# Antibody Fv variants against a Bacilli helix-turn-helix domain-containing protein

The target, a helix-turn-helix domain-containing protein from Bacilli: MYLTIDQTAEYLNLPVHEIQRLIRENQIRIVTVDDEILIYQEQFNLFLKEMEKKKRERDEFLSTPIPEDPDIKDED

The starting Fv, numbered sequentially along each chain: VH: QVQLVQSGAEVKKPGSSVKVSCKASGGTFSKLEISWVRQAPGQGLEYLGYIYIKSDITNYNEKFKGRVTITADKSTSTAYMELSSLRSEDTAVYYCARIVIPMKPGTNKKSVWGQGTMVTVSS VL: DVVMTQSPLSLPVTLGQPASISCRSSQSVLDEEGDNFLNWFQQRPGQSPRRLIYKASNRESGVPDRFSGSGSGTDFTLKISRVEAEDVGVYYCMQSLELPYTFGQGTKLEIK

Here is the predicted structure of the unmutated complex.
Amino acid sequence: MYLTIDQTAEYLNLPVHEIQRLIRENQIRIVTVDDEILIYQEQFNLFLKEMEKKKRERDEFLSTPIPEDPDIKDED
Amino acid sequence: QVQLVQSGAEVKKPGSSVKVSCKASGGTFSKLEISWVRQAPGQGLEYLGYIYIKSDITNYNEKFKGRVTITADKSTSTAYMELSSLRSEDTAVYYCARIVIPMKPGTNKKSVWGQGTMVTVSS
Amino acid sequence: DVVMTQSPLSLPVTLGQPASISCRSSQSVLDEEGDNFLNWFQQRPGQSPRRLIYKASNRESGVPDRFSGSGSGTDFTLKISRVEAEDVGVYYCMQSLELPYTFGQGTKLEIK
């Protein structure tokens, strides 16, 4: 599915100027149809999968209880 | 119908720069994508890059490694291509073009090319 | 860069006879929606190029129906069913799927 620049920004939850930068730096594939830049949505599948993996790893790290030090504490 | 008219021929010394203009008429300039293509004498066509005027987005053929700059002036409906650090092998006819791909067959959207600008680089 | 290879590079043809020009790309120019981003241009002597065919097989408005394009993926053909004197010039294929866009070397069509 092809998206416009604005639609791509919304899809990736990124500012429009970041999509424009990626295009200028030739970091994403585009086609030009009817004088409009169109971006194939599925090229971001791997990127989004990696972002979800990193988010999951961060969430797991932050949710891991800090081990309490069981040794030298006052009984109390 | 869109028409593209380019500036006149130029003779340049090696190491200098050239800026070719491309004046558009017959359409809405801010909605165009303008490409630049060159053709060395007796040789084929080579793509330089484009400007998507609505958002001021450019993309350049990496072969030219920052020597090409493409700009547009909406107030004069004119696109420009500047090539710096000229070499003798940059001698070519430079074209601006609207290379539109219609979304549906049978639409009345045509590609349009300027008349070409000869740039000669010699000492 | 996608390399576009044309054959033949020189094509002498007798008036009224058919002509065929081949274009092969080093990688597929078929997009994810099933469209081939393959264009054919004609450059008459002393003139700017003009497009004949876009998306491999669609004739541009105003181009005579003796011109036709076919092919998909990496192999494409431009055919002229009956060559006329005005068809003299150089023909280029160009892929417009992947930047930078790239052209074939050109095929010079001449009347023999």

All structures and binding effects here are model predictions, so experiments could show something different.

## Step 1: VH I57Y

With VH I57Y, the Fv is expected to be a weaker binder than the start, which remains the current lead. This CDR-H2 isoleucine rests against the target's helical residues Q20, I23 and R24 and its strand residue I37. The variant cannot be placed reliably, but a tyrosine ring may be too bulky for this spot.

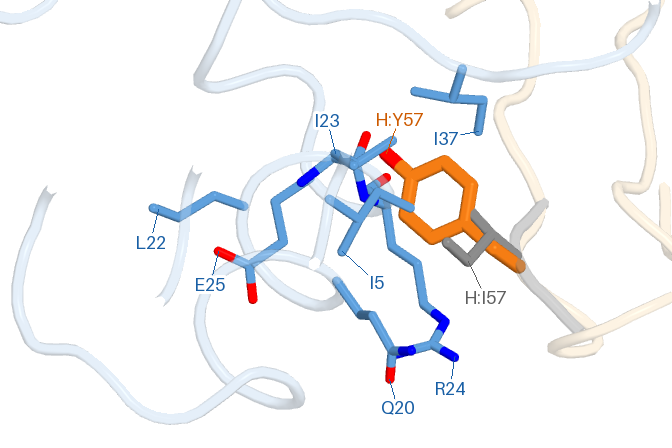
VH I57Y near target Q20, I23, R24 and I37, with the old side chain gray, the new one orange and target residues blue. Only one of the repeated predictions is pictured each time, with dashes for its possible hydrogen bonds; the text goes by what most predictions agree on, which may be fewer bonds.

## Step 2: VH M103R

The swap VH M103R in CDR-H3 is expected to give a stronger binder, and it becomes the current lead. Like methionine, arginine lies against target V33 and makes a backbone hydrogen bond to target D34, but it also reaches target L38. That added packing, perhaps helped by a positive charge near an acidic loop, appears to outweigh a lost hydrogen bond from VL E33 to the backbone of target M1.

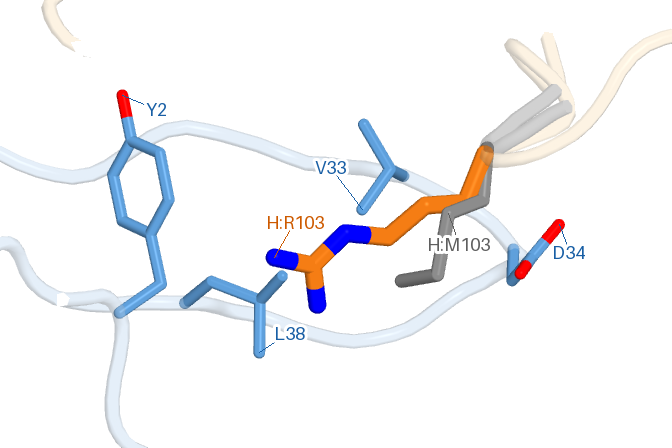
VH M103R beside target Y2, V33, D34 and L38.

## Step 3: VH L32H, R98K and I101R

Together, VH L32H, R98K and I101R are expected to make a much weaker binder, so none is kept. In the current lead, VH L32 grazes target D35, VH R98 forms a salt bridge with it, and VH I101 touches target V33 while pairing backbones with target D34. No dependable pose emerges. Disruption around this acidic loop is plausible, though no single swap can be blamed.

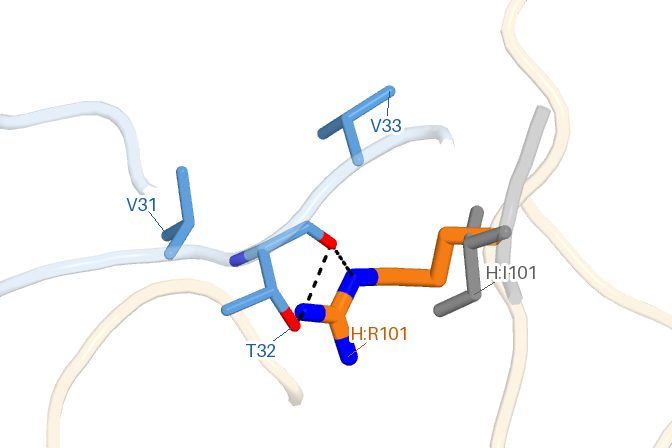
VH I101R alongside target V31, T32 and V33.

## Step 4: VH T58N and P102I

Pairing VH T58N with P102I yields a far weaker predicted binder, and the current lead stands. VH T58 only brushes target R24, as VH P102 does target D34, and the variant's placement is uncertain, so contacts do not explain the drop. Proline restricts the backbone and may hold CDR-H3 in a useful shape.

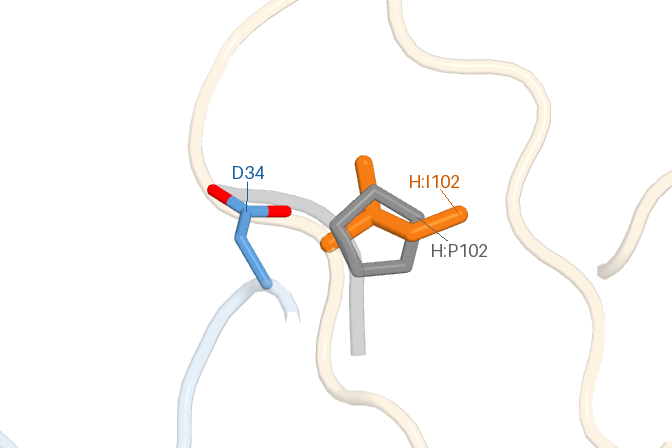
VH P102I next to target D34.

## Step 5: VH K54N, R98K and P102A

The variant with VH K54N, R98K and P102A is expected to be a much weaker binder and is set aside. VH K54 and R98 form salt bridges with target E36 and D35, respectively, while VH P102 skims target D34. Asparagine removes a charge, lysine lacks arginine's broad hydrogen-bonding group, and alanine loosens the backbone. Without a trustworthy pose, any of these could be responsible.

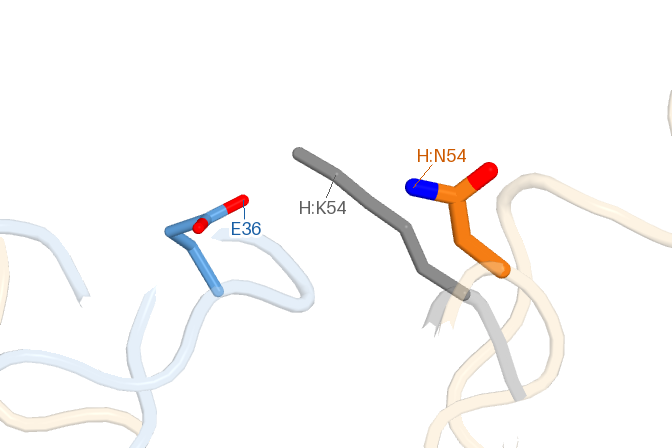
VH K54N beside target E36.

## Step 6: VH L32G, R98Y and I101V

After VH L32G, R98Y and I101V, a far weaker binder is expected, leaving the current lead unchanged. The new contacts are unresolved, but tyrosine cannot replace the salt bridge from VH R98 to target D35. The other swaps shrink side chains near target D35 and V33 and may add to the cost.

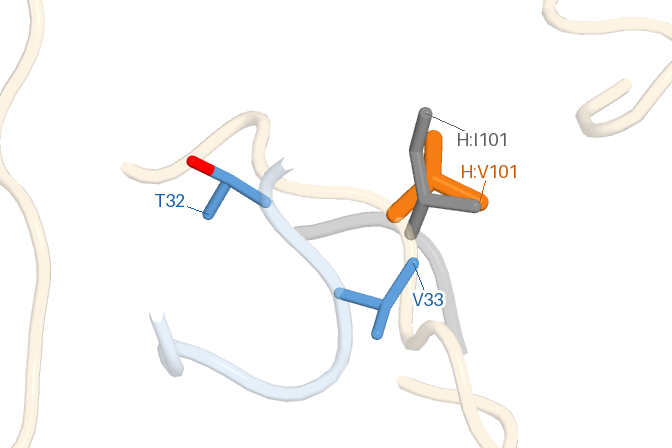
VH I101V near target T32 and V33.

## Step 7: VH E33L and I57L

Combining VH E33L and I57L is expected to produce a stronger binder, and both join VH R103 in the current lead. In CDR-H1, leucine trades glutamate's hydrogen bonds with target T32 and D35 for packing against both. Removing a negative charge beside that aspartate may help. VH L57 keeps contact with target Q20, I23 and R24 but leaves target I37, which VH Y50 now meets.

Elsewhere, VL Y101 gains a hydrogen bond to target T32, and VH S55 loses its backbone hydrogen bond to target R24. The contributions of the two swaps cannot be separated.

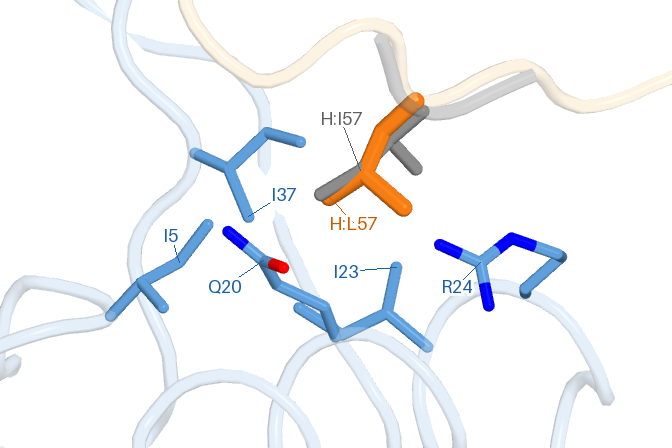
VH I57L among target I5, Q20, I23, R24 and I37.

## Step 8: VH K109F

VH K109F is expected to make the Fv a much weaker binder and is not kept. The CDR-H3 lysine lies along target D34 and forms a salt bridge with it. The variant has no reliable pose, but phenylalanine cannot balance a carboxylate's charge, which suggests that this pairing matters.

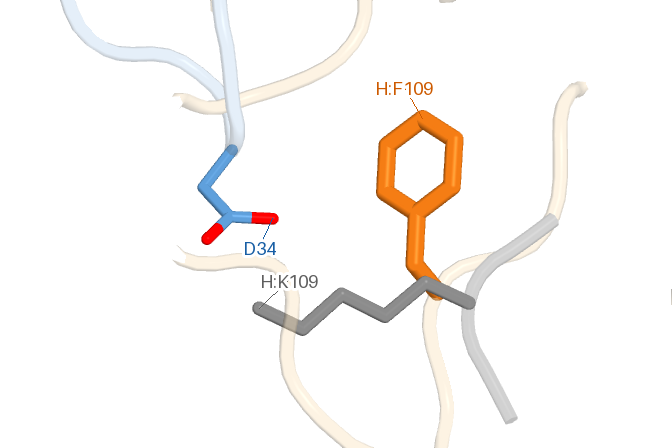
VH K109F next to target D34.

## Step 9: VH Y52S and R103S

With VH Y52S and R103S, the prediction is a far weaker binder, so the current lead holds. VH Y52 covers target I5, E36 and I37 and hydrogen-bonds to that glutamate. VH R103 at this stage spans target Y2, V33 and L38. The variant's fit is unclear, though two short serines probably leave much of this surface uncovered.

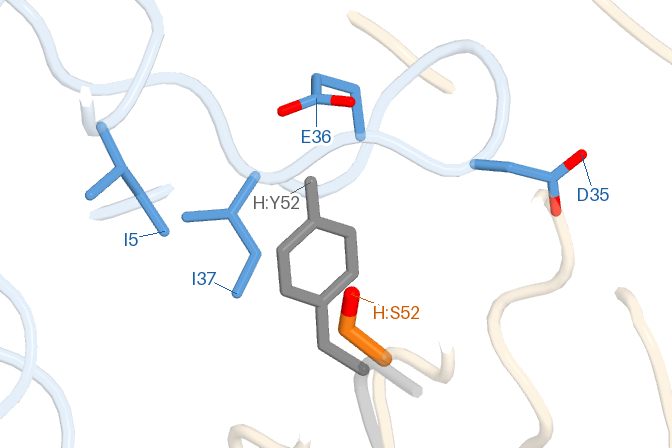
VH Y52S near target I5, D35, E36 and I37.

## Step 10: VH K54S and P102V, VL L99N

A design carrying VH K54S, VH P102V and VL L99N is expected to be a much weaker binder and goes no further. VH S54 makes no lasting contact where lysine had a salt bridge to target E36, and VH Y52 loses its hydrogen bond to the same residue. In CDR-L3, leucine's packing against target I30 gives way to an asparagine that merely skims target N26 and I30. VH V102 stays as peripheral as proline. Both polar and hydrophobic losses probably contribute.

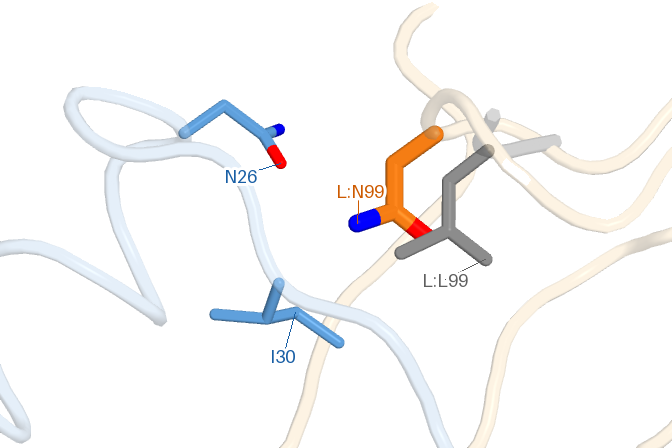
VL L99N beside target N26 and I30.

## Step 11: VL E33A

From VL E33A in CDR-L1, a weaker binder is expected, so glutamate stays. Alanine preserves the contact with target Y2 and adds one with target Y40, so packing does not account for the result. The glutamate's charge may help at longer range.

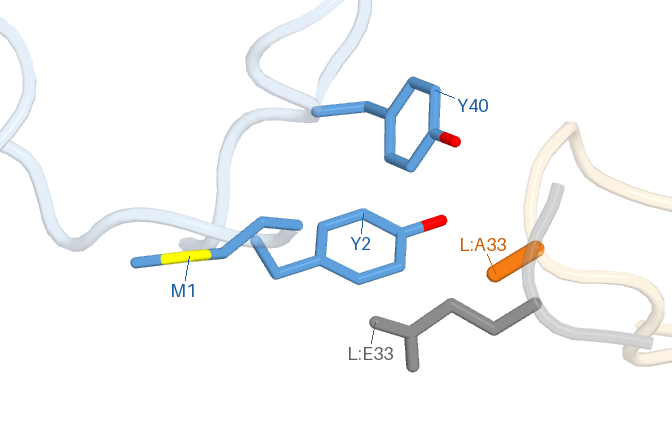
VL E33A near target M1, Y2 and Y40.

## Step 12: VH Y52W, VL F37L

Introducing VH Y52W and VL F37L is expected to give a far weaker binder, and neither is retained. Tryptophan is larger than the tyrosine lying against target I5, E36 and I37, and lacks its hydroxyl. Leucine offers less surface than the phenylalanine covering target V31 and V33. The complex is not modelled with confidence, and either swap could be at fault.

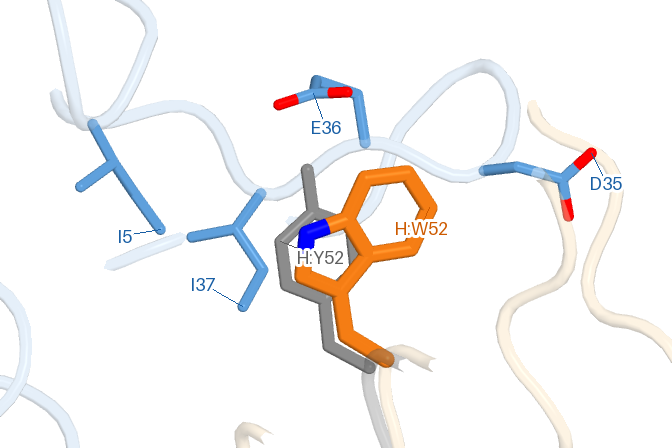
VH Y52W among target I5, D35, E36 and I37.

## Step 13: VH Y50D

The VH Y50D variant is expected to be a much weaker binder than the current lead and is dropped. This CDR-H2 tyrosine sits against target I37. No clear pose is available for aspartate, but a short, charged side chain is probably a poor partner for that hydrophobic surface.

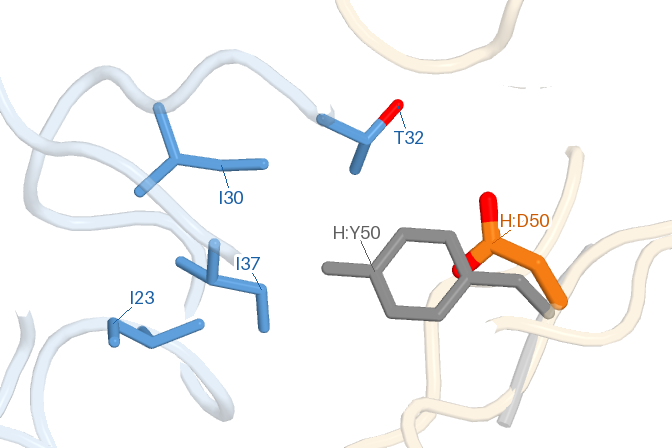
VH Y50D near target I23, I30, T32 and I37.

## Step 14: VH S55D and V100S, VL E32P

With VH S55D, VH V100S and VL E32P, the Fv is expected to be a much stronger binder, and all three enter the current lead. VH D55 packs against and hydrogen-bonds to target Q20, which serine hardly reached. VH V100 was only grazing target D34 and D35, whereas serine settles against target T32 and V33 and hydrogen-bonds to both the backbone and side chain of target D35. VL P32 keeps the contact with target Y40 but gives up a salt bridge to target R29.

Meanwhile, VH I101 gains backbone pairing with target T32, VH Y50 reaches target I30, and VH K54 loses its salt bridge to target E36. A small polar residue may let CDR-H3 lie closer to the target strand, although no swap is tested alone.

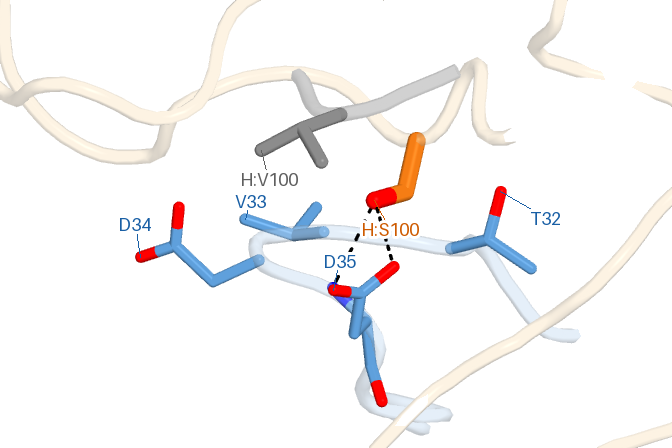
VH V100S alongside target T32, V33, D34 and D35.

## Step 15: VH Y52K and S100I

VH Y52K and S100I together give a weaker predicted binder, and the current lead is retained. VH K52 touches target D35, E36 and I37 and bonds to the aspartate's backbone, but lacks tyrosine's contact with target I5 and hydrogen bond to target E36. VH I100 loses serine's hydrogen bonds to target D35.

Also gone are VH I101's pairing with target T32, VH D55's hydrogen bond to target Q20 and VH R98's packing against target D35. New contacts from VH R103 to target L38 and VL E98 to target R29 apparently do not compensate.

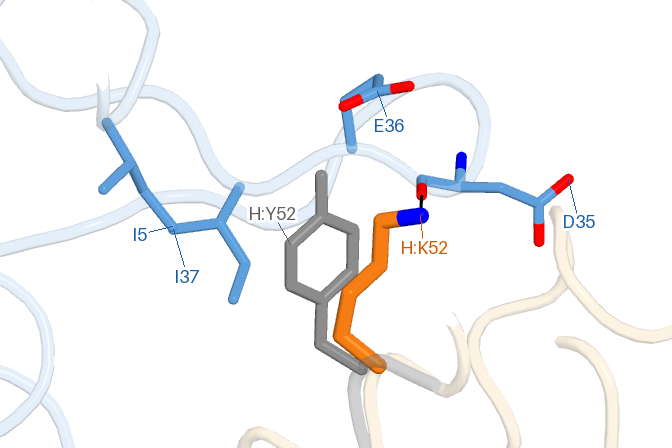
VH Y52K beside target I5, D35, E36 and I37.

## The design with VH E33L, S55D, I57L, V100S, M103R and VL E32P

The best design overall comes from step 14 and is expected to be a much stronger binder than the start. Its interface is predicted with confidence.

Its sequence: VH: QVQLVQSGAEVKKPGSSVKVSCKASGGTFSKLLISWVRQAPGQGLEYLGYIYIKDDLTNYNEKFKGRVTITADKSTSTAYMELSSLRSEDTAVYYCARISIPRKPGTNKKSVWGQGTMVTVSS VL: DVVMTQSPLSLPVTLGQPASISCRSSQSVLDPEGDNFLNWFQQRPGQSPRRLIYKASNRESGVPDRFSGSGSGTDFTLKISRVEAEDVGVYYCMQSLELPYTFGQGTKLEIK

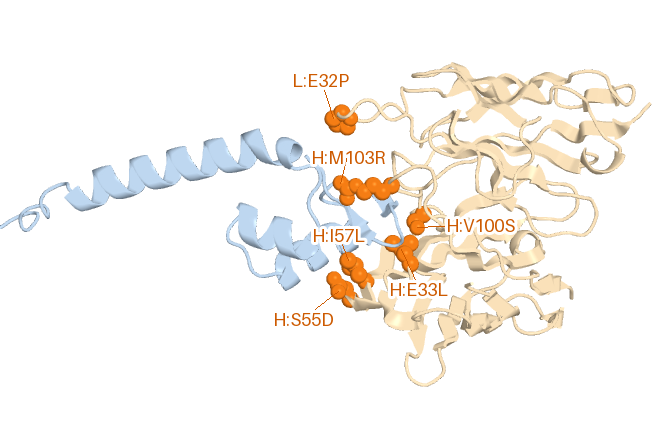
The whole complex, with the target pale blue, the binder pale orange and side chains that differ from the start as orange spheres.

## What this target wants from a binder

The predictions favor a CDR-H3 that follows the target's strand and acidic loop from T32 to D35. VH I101 supplies backbone pairing, small polar VH S100 hydrogen-bonds to target D35, and VH R98, R103 and K109 provide positive charge. Nearby, VH position 33 carries leucine rather than an acid in the favored designs.

Around that core, they favor aromatic and aliphatic packing: VH Y50 on target I30 and I37, VH Y52 on target I5, E36 and I37, VH L57 on the helix around target I23, VL F37 on target V31 and V33, and VL L99 on target I30. Polar side chains complete the interface, with hydrogen bonds from VH D55 to target Q20, VH N59 to target I23 and N26, VL D31 to target Y2, and VL Y101 to target T32.

Single swaps argue against tyrosine at VH 57, phenylalanine at VH 109, aspartate at VH 50 and alanine at VL 33. The predictions also disfavor replacing VH Y52, R98 or P102, or placing a bulky hydrophobe at VH 100, though that evidence comes only from combined swaps.